# Reshaping a minibinder for an SCP domain protein

The target is an SCP domain-containing protein from Alphaproteobacteria, possibly a single domain of it: MTLTRPALLLLLSLAVPQTAGAVTSQGACTVSEPVVSQMAQMVNAERRTHGLPPLKVDAKLNRAAQAHACDMAAKGYFDHVEPNGSTPKVRVKRAGFRTCLTAENISLDWKSPERAMQALMVSPGHRANILRRGMTSLGIGYVPRQGDAGPWFVQVFAKGC

Its site spans loops, strands and helices, mixing aromatic and charged side chains.

The starting binder has 63 residues, in two helices joined by a loop: MSEKLEKLIEELEKSLEKLENFIEQNPGNKSESSFKELRKFLKEIEELFDKIEEEVKKEEKKQ

Computed backbone of the complex, before any changes:
């Protein structure tokens, strides 16, 4: 897979200056609403650029995404499937969201929300989830850097039914 | 776009492919050594992103 000129232009367009200090909490698994909101806005900006409708940020999906980010940070693994066997679809259903289609992106160790988004958009599988037609709803999970590990991001995409 | 920027983007693409292959061969990154190696890939790619941003800024200043 190669980056074409359109993909390079997308990388350049993501170089918009951001305000510092989006994280408001140092505790493990405490939600950082500014950072979660920032990433949701970046997801919807990419969708708009590609002629897609925005996804509705959903509190249940945010909880599912946050719980998974917390589990990965606490247990030191990087996988869609938790050690207890739970999958993205299971977590979305347990959060009370009726889903007909579920997808998930995860990221680790990127220095900022902007860099995490850049890395996801350059990766074909992650990009396909962000730009997937028919998705209606979005949830974001975030755990800030802890020691020399992190941050973690989780993006949950769902088609509500 | 400069030849230097093109080469950096090609290197980024190759490094991301290597990372994806490593992840496929080490699902979950559950061993300490596998997880540590994953994070080395991520650090190297982060450095490539930094070099690309620096080169883009140099190109913008020439305009």
């Amino acid at each position: 897979m190669t980056l074409t000129r359109p993909a390079l232009l997308l990388l350049l367009s993501l170089a918009v200056p951001q305000t510092a200090g989006a994280v408001t909490s140092q505790g493990a698994c405490t939600v950082s609403e500014p950072v979660v909101s920032q990433m949701a806005q970046m997801v919807n900006a990419e969708r708009r650029t590609h002629g897609l409708p925005p996804l509705k940020v959903d509190a249940k999906l945010n909880r599912a995404a946050q719980a998974h980010a917390c589990d990965m940070a606490a247990k030191g693994y990087f996988d869609h499937v938790e050690p207890n066997g739970s999958t993205p679809k299971v977590r979305v259903k347990r959060a009370g969201f009726r889903t007909c289609l579920t997808a998930e992106n995860i990221s680790l160790d990127w220095k900022s929300p902007e860099r995490a988004m850049q890395a996801l958009m350059v990766s074909p599988g992650h990009r396909a989830n962000i730009l997937r037609r028919g998705m209606t709803s979005l949830g974001i999970g975030y755990v800030p850097r802890q020691g020399d590990a992190g941050p973690w991001f989780v993006q949950v995409f769902a088609k509500g039914c | 776009m400069s030849e230097k920027l093109e080469k950096l983007i090609e290197e980024l693409e190759k490094s991301l492919e290597k990372l994806e292959n490593f992840i496929e061969q080490n699902p979950g990154n559950k061993s300490e050594s596998s997880f540590k190696e994953l994070r080395k890939f991520l650090k190297e790619i982060e450095e490539l992103f930094d070099k690309i941003e620096e080169e883009v800024k140099k190109e913008e200043k020439k305009q």

All structures and outcomes here are computed, and none is confirmed by experiment. Each variant makes one or more swaps in the running best, initially the starting binder.

## 1. E13L+E46V

Problem: Binder E13, in helix 1, hydrogen-bonds to target L3's backbone. Binder E46, in helix 2, touches target W110 and K111 and salt-bridges R115. Might E13L+E46V be expected to bind more poorly?

Solution: Yes, poorer binding is expected. The binder cannot be placed reliably. Losing the charge pair may matter, but neither swap is isolated.

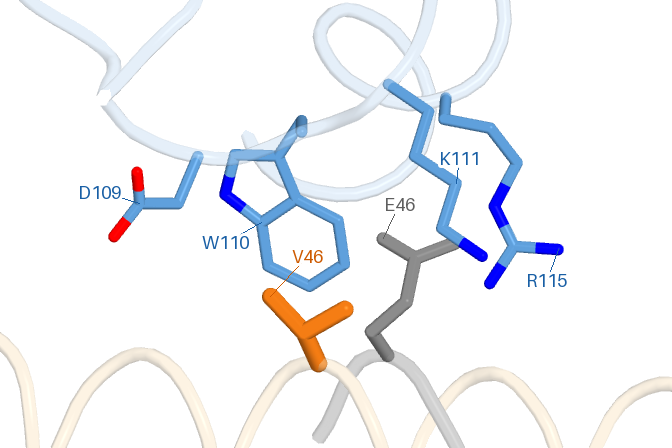
E46V with target D109, W110, K111 and R115 (old side chain gray, new orange, target blue). Only one of the repeated predictions is pictured each time, with dashes for its possible hydrogen bonds; only those that persist from model to model count as bonds in the text.

## 2. E13W

Problem: Binder E13 rests against target L3. Can you tell whether E13W damages the interface?

Solution: Predicted binding holds. The tryptophan lies against target V122 and P124, perhaps trading one modest contact for another.

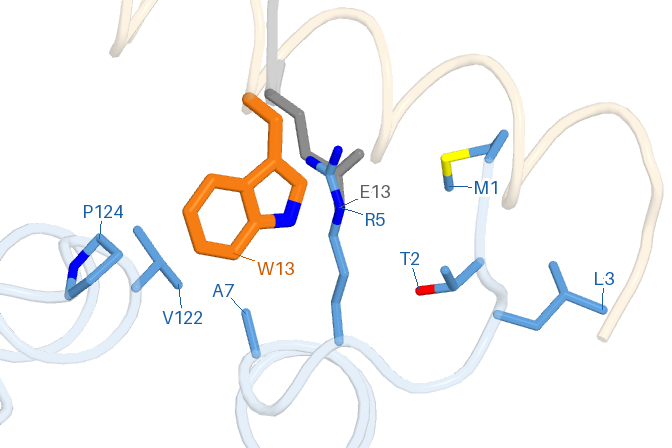
E13W with target L3, V122 and P124.

## 3. I9L

Problem: Binder I9, in helix 1, touches target L8. Is I9L going to bind worse?

Solution: No, about equally, by prediction. The leucine finds no lasting partner, suggesting that this contact is dispensable.

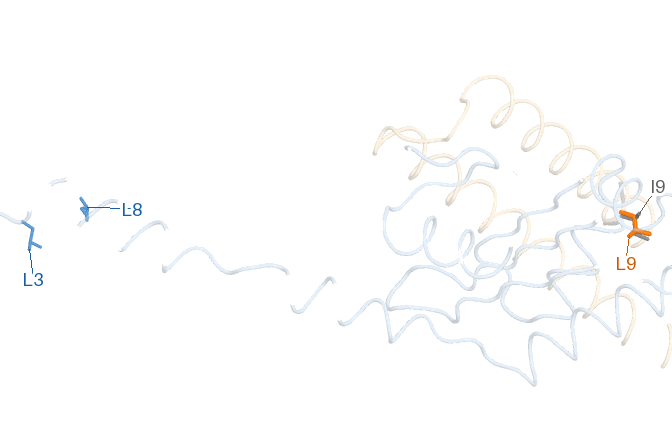
I9L with target L3 and L8.

## 4. L12R+D50A

Problem: Binder L12, in helix 1, has no regular target partner, while D50, in helix 2, salt-bridges target K111 and R115. Will the target be bound less tightly after L12R+D50A?

Solution: No, about as tightly, as modelled. The arginine grazes target V122 and the alanine grazes R115. Either the bridges are expendable here or the swaps offset each other.

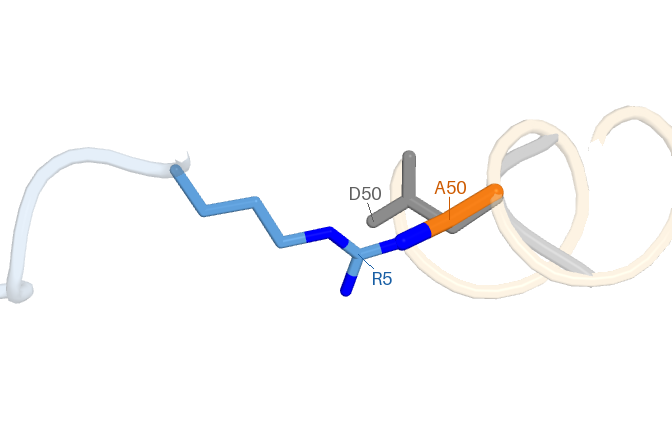
D50A with target R5, the old binder overlaid on the new pose.

## 5. F35N

Problem: Binder F35, in helix 2, nestles against target G76, Y77 and L108. Give a verdict on F35N: tighter, looser or the same?

Solution: Far looser, by prediction, with no dependable placement. A small polar amide probably cannot replace the ring on this hydrophobic patch.

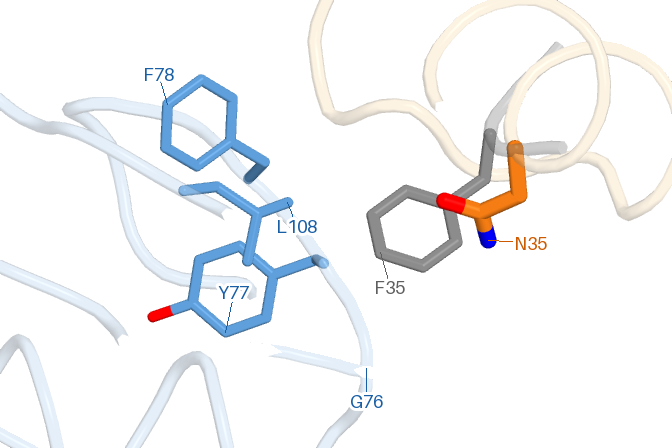
F35N with target G76, Y77, F78 and L108.

## 6. E20D

Problem: Binder E20, in helix 1, hydrogen-bonds to target S123. Would E20D hurt how the binder sticks?

Solution: No real effect is predicted, probably because the shorter acid keeps that bond. The starting design remains the running best.

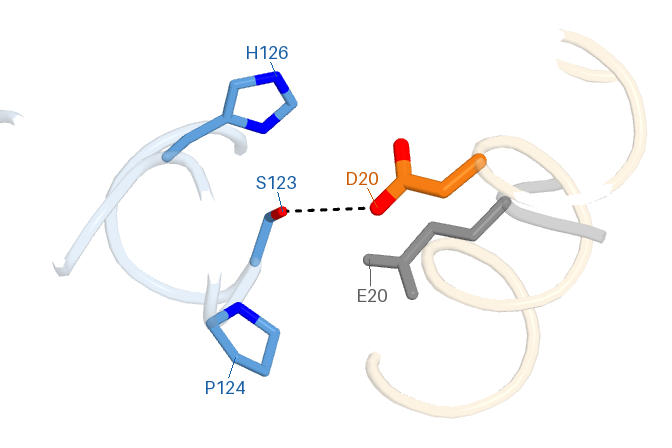
E20D with target S123, P124 and H126.

## 7. P27K

Problem: Binder P27, in the loop, brushes target D79. Might P27K be expected to bind more poorly?

Solution: No, it is expected to bind far better, and becomes the running best. The lysine itself still only brushes D79. However, binder K30 now meets target Y77 and salt-bridges D79, and binder I23 reaches target F78, although binder G28 and E46 each lose a backbone hydrogen bond. Removing the rigid proline may let the loop settle more favorably.

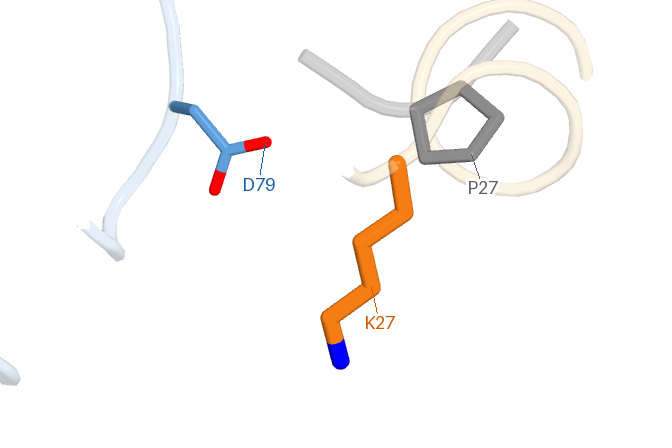
P27K with target D79.

## 8. E20D+R39K

Problem: Binder E20 bonds to target S123. Binder R39, in helix 2, salt-bridges target D109 and D148 and touches A149. Can you tell whether E20D+R39K damages the interface?

Solution: Predicted binding suffers. The aspartate only skims S123, and the lysine keeps a bond to D148's backbone but neither bridge. E20D alone is tolerated in the starting design, so arginine's broad charged group is the likelier loss.

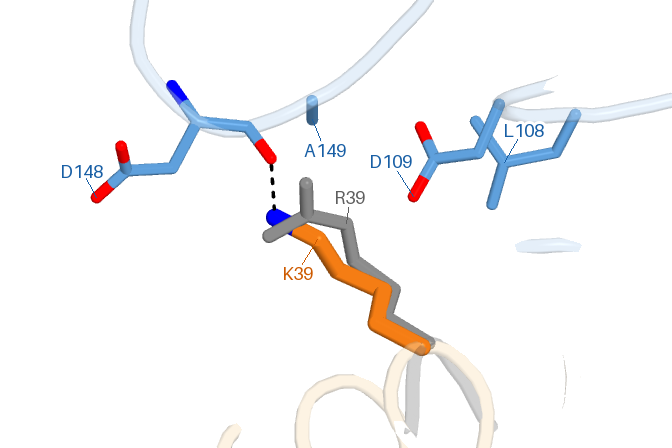
R39K with target L108, D109, D148 and A149.

## 9. K30V

Problem: Binder loop residue K30 lies along target Y77, E82 and P83, salt-bridges D79 and bonds to V81's backbone. Is K30V going to bind worse?

Solution: Yes, worse, as modelled. Valine keeps only Y77 and seems too short to span this target loop.

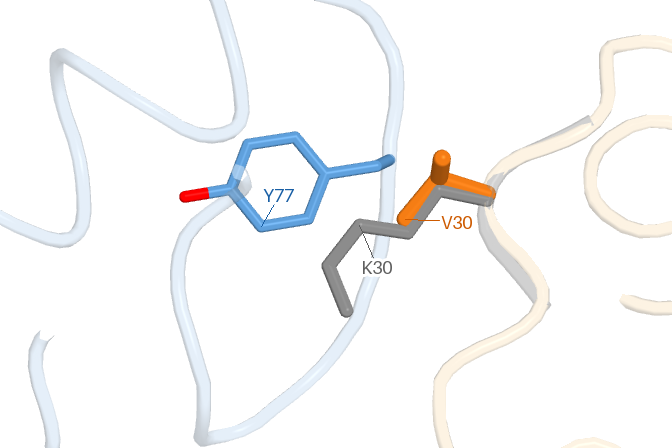
K30V with target Y77, the old binder overlaid on the new pose.

## 10. L42V

Problem: Binder L42, in helix 2, sits against target L108, D109 and W110. Will the target be bound less tightly after L42V?

Solution: No, similar binding is predicted. Valine loses L108 but keeps D109 and W110, which apparently suffices.

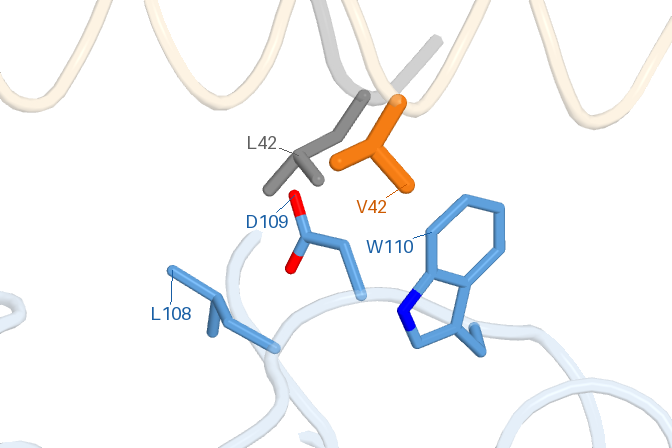
L42V with target L108, D109 and W110.

## 11. E53Y

Problem: Binder E53, in helix 2, salt-bridges target R115. Give a verdict on E53Y: tighter, looser or the same?

Solution: Looser, by prediction. Tyrosine finds no stable partner, and binder I23 leaves target F78. The negative charge probably helps beside R115.

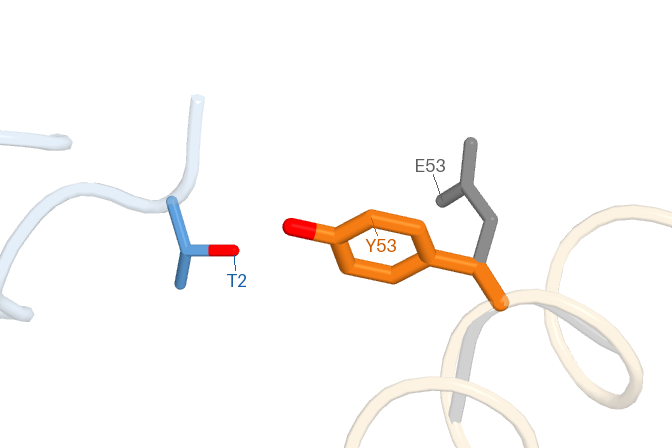
E53Y with target T2, the old binder overlaid on the new pose.

## 12. K30F

Problem: Binder K30 makes polar bonds to target D79 and V81 and touches Y77, E82 and P83. Would K30F hurt how the binder sticks?

Solution: No, it is predicted to help, and joins P27K in the running best. The ring gives up the polar bonds but covers Y77, D79, E82 and P83, suggesting that broad packing outweighs charge here.

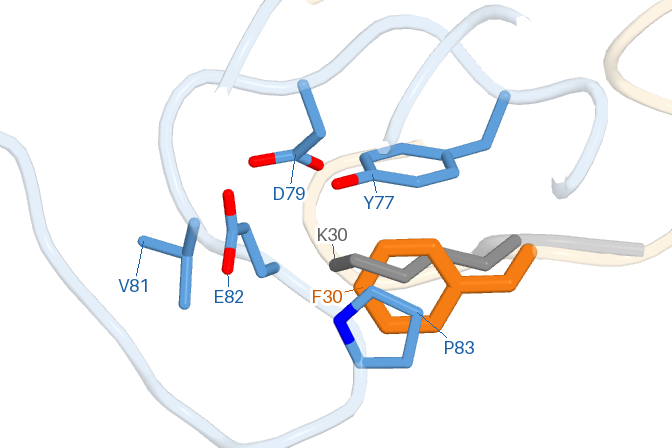
K30F with target Y77, D79, V81, E82 and P83, the old binder overlaid on the new pose.

## 13. L38V

Problem: Binder L38, in helix 2, presses against target F78. Might L38V be expected to bind more poorly?

Solution: Yes, far poorer binding is expected, and no trustworthy arrangement emerges. Valine, shorter and less suited to helices, may fail to reach F78.

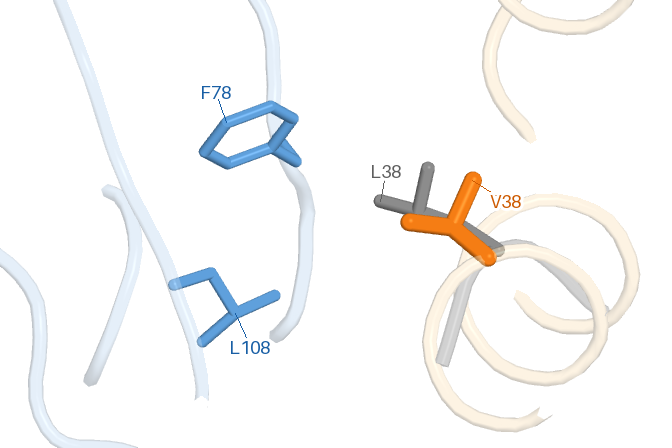
L38V with target F78 and L108, the variant overlaid on the earlier pose.

## 14. F30H

Problem: Binder F30 covers target Y77, D79, E82 and P83. Can you tell whether F30H damages the interface?

Solution: Binding is expected to hold. Histidine keeps those contacts and adds hydrogen bonds to D79 and target V81's backbone without evident gain. A flat ring seems sufficient, and F30 stays.

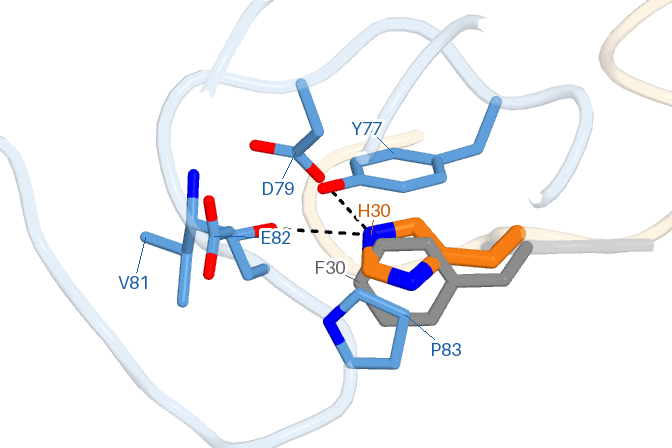
F30H with target Y77, D79, V81, E82 and P83.

## 15. E13L+L19F

Problem: In binder helix 1, E13 contacts target L3, while L19 has no consistent target partner. Is E13L+L19F going to bind worse?

Solution: No, better, as modelled, and both swaps enter the running best. Binder L13 grazes target V122, binder F19 meets target F78, and binder F35 gains target A149. The aromatic pairing is a plausible cause, but neither swap is tested alone.

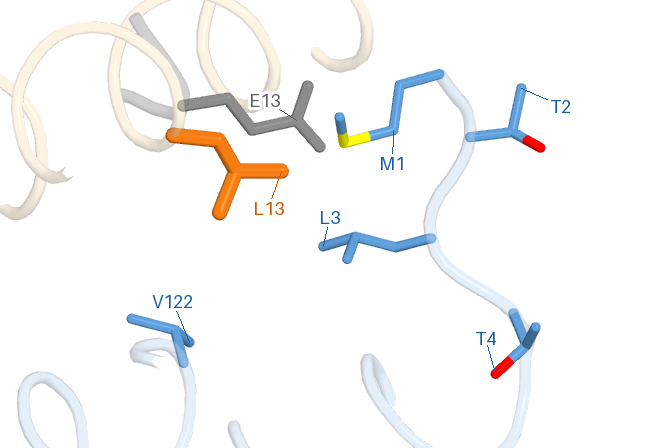
E13L with target M1, T2, L3, T4 and V122.

## 16. D50T

Problem: Binder D50 pairs with target K111 and R115. Will the target be bound less tightly after D50T?

Solution: Yes, less tightly, by prediction. Threonine scarcely reaches either, though binder E53 picks up K111. Since L12R+D50A loses the same bridges without apparent cost, their loss does not fully explain this result.

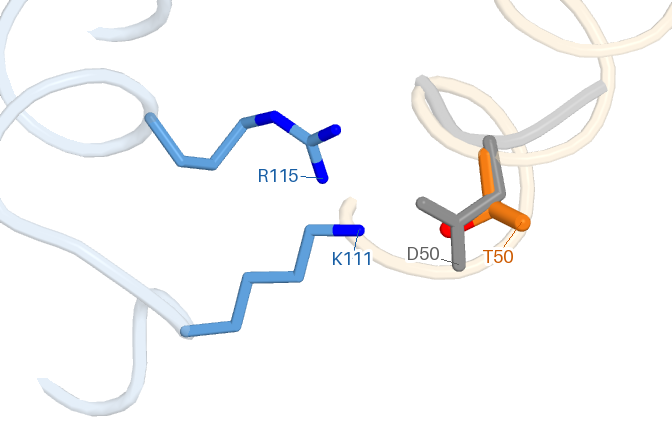
D50T with target K111 and R115.

## 17. F35N

Problem: Binder F35 now touches target G76, Y77, F78, L108 and A149. Give a verdict on F35N here: tighter, looser or the same?

Solution: Far looser binding is predicted. Asparagine only bonds to G76's backbone, and binder R39 loses its bridge to target D148. The gains elsewhere apparently cannot replace this ring.

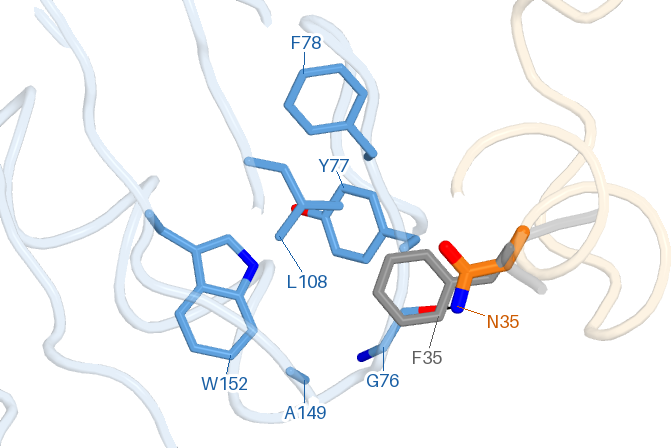
F35N with target G76, Y77, F78, L108, A149 and W152.

## 18. I23L+S34F

Problem: Binder I23, in helix 1, touches target F78, while binder S34, in helix 2, makes no lasting target contact. Would I23L+S34F hurt how the binder sticks?

Solution: Yes, it is predicted to hurt greatly. The leucine keeps F78 and the new ring reaches target L108, but the binder shifts: its F19 leaves F78, and its G28 and F30 lose target D79. Added bulk may be responsible, though the swaps are not separated.

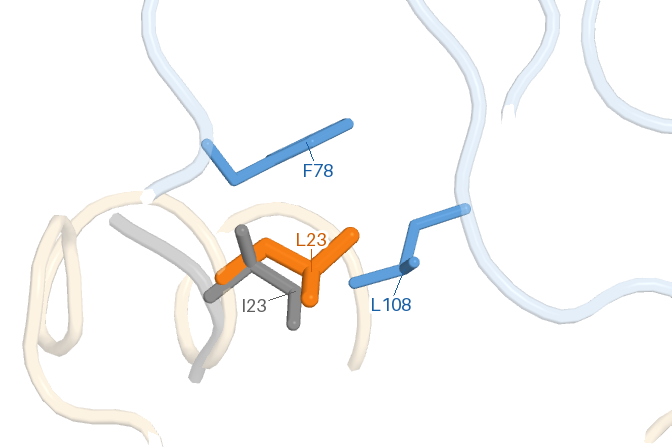
I23L with target F78 and L108, the old binder overlaid on the new pose.

## 19. F30V

Problem: Binder F30 spans target Y77, D79, E82 and P83. Might F30V be expected to bind more poorly?

Solution: Yes, poorer binding is expected. As in K30V, valine retains only Y77, again suggesting too little reach.

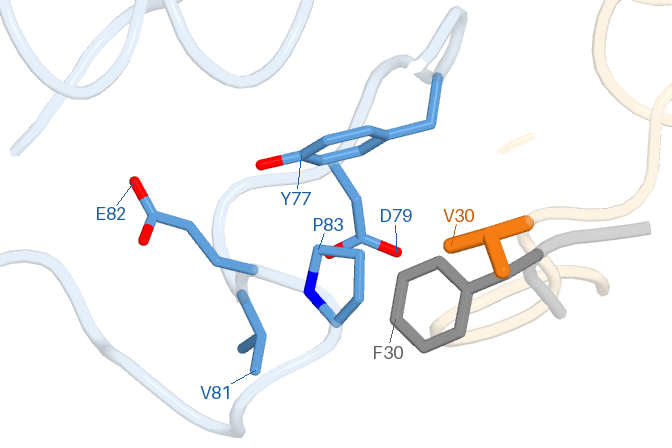
F30V with target Y77, D79, V81, E82 and P83.

## What this target wants

The overall best, E13L+L19F+P27K+K30F, has a confidently modelled interface and is predicted to bind far better than the start: MSEKLEKLIEELLKSLEKFENFIEQNKGNFSESSFKELRKFLKEIEELFDKIEEEVKKEEKKQ

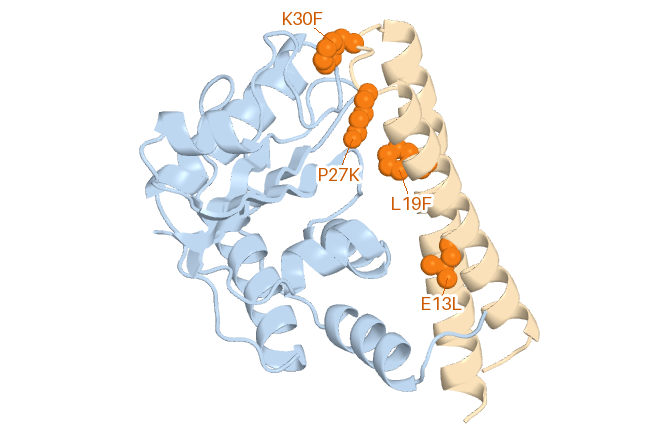
The final complex, with the target pale blue, the binder pale orange and changed side chains as orange spheres.

The predictions favor hydrophobic packing around target Y77, F78 and L108, carried by binder F35 and L38, with F19 and I23 alongside. In the binder's loop, they favor lysine over proline at 27 and a flat ring, phenylalanine or histidine, at 30.

Along helix 2, they favor matching charges: binder R39 facing target D109 and D148, and acids at 46, 50 and 53 facing target K111 and R115, with the clearest evidence at 53 and mixed evidence at 50. Binder L42, I45 and F49 cover target W110, though the latter two are untested.

Binder positions 9, 13, 20 and 42 tolerate the single swaps tried. The predictions argue against asparagine at 35, valine at 30 or 38, threonine at 50, tyrosine at 53, and the pairs E13L+E46V, E20D+R39K and I23L+S34F.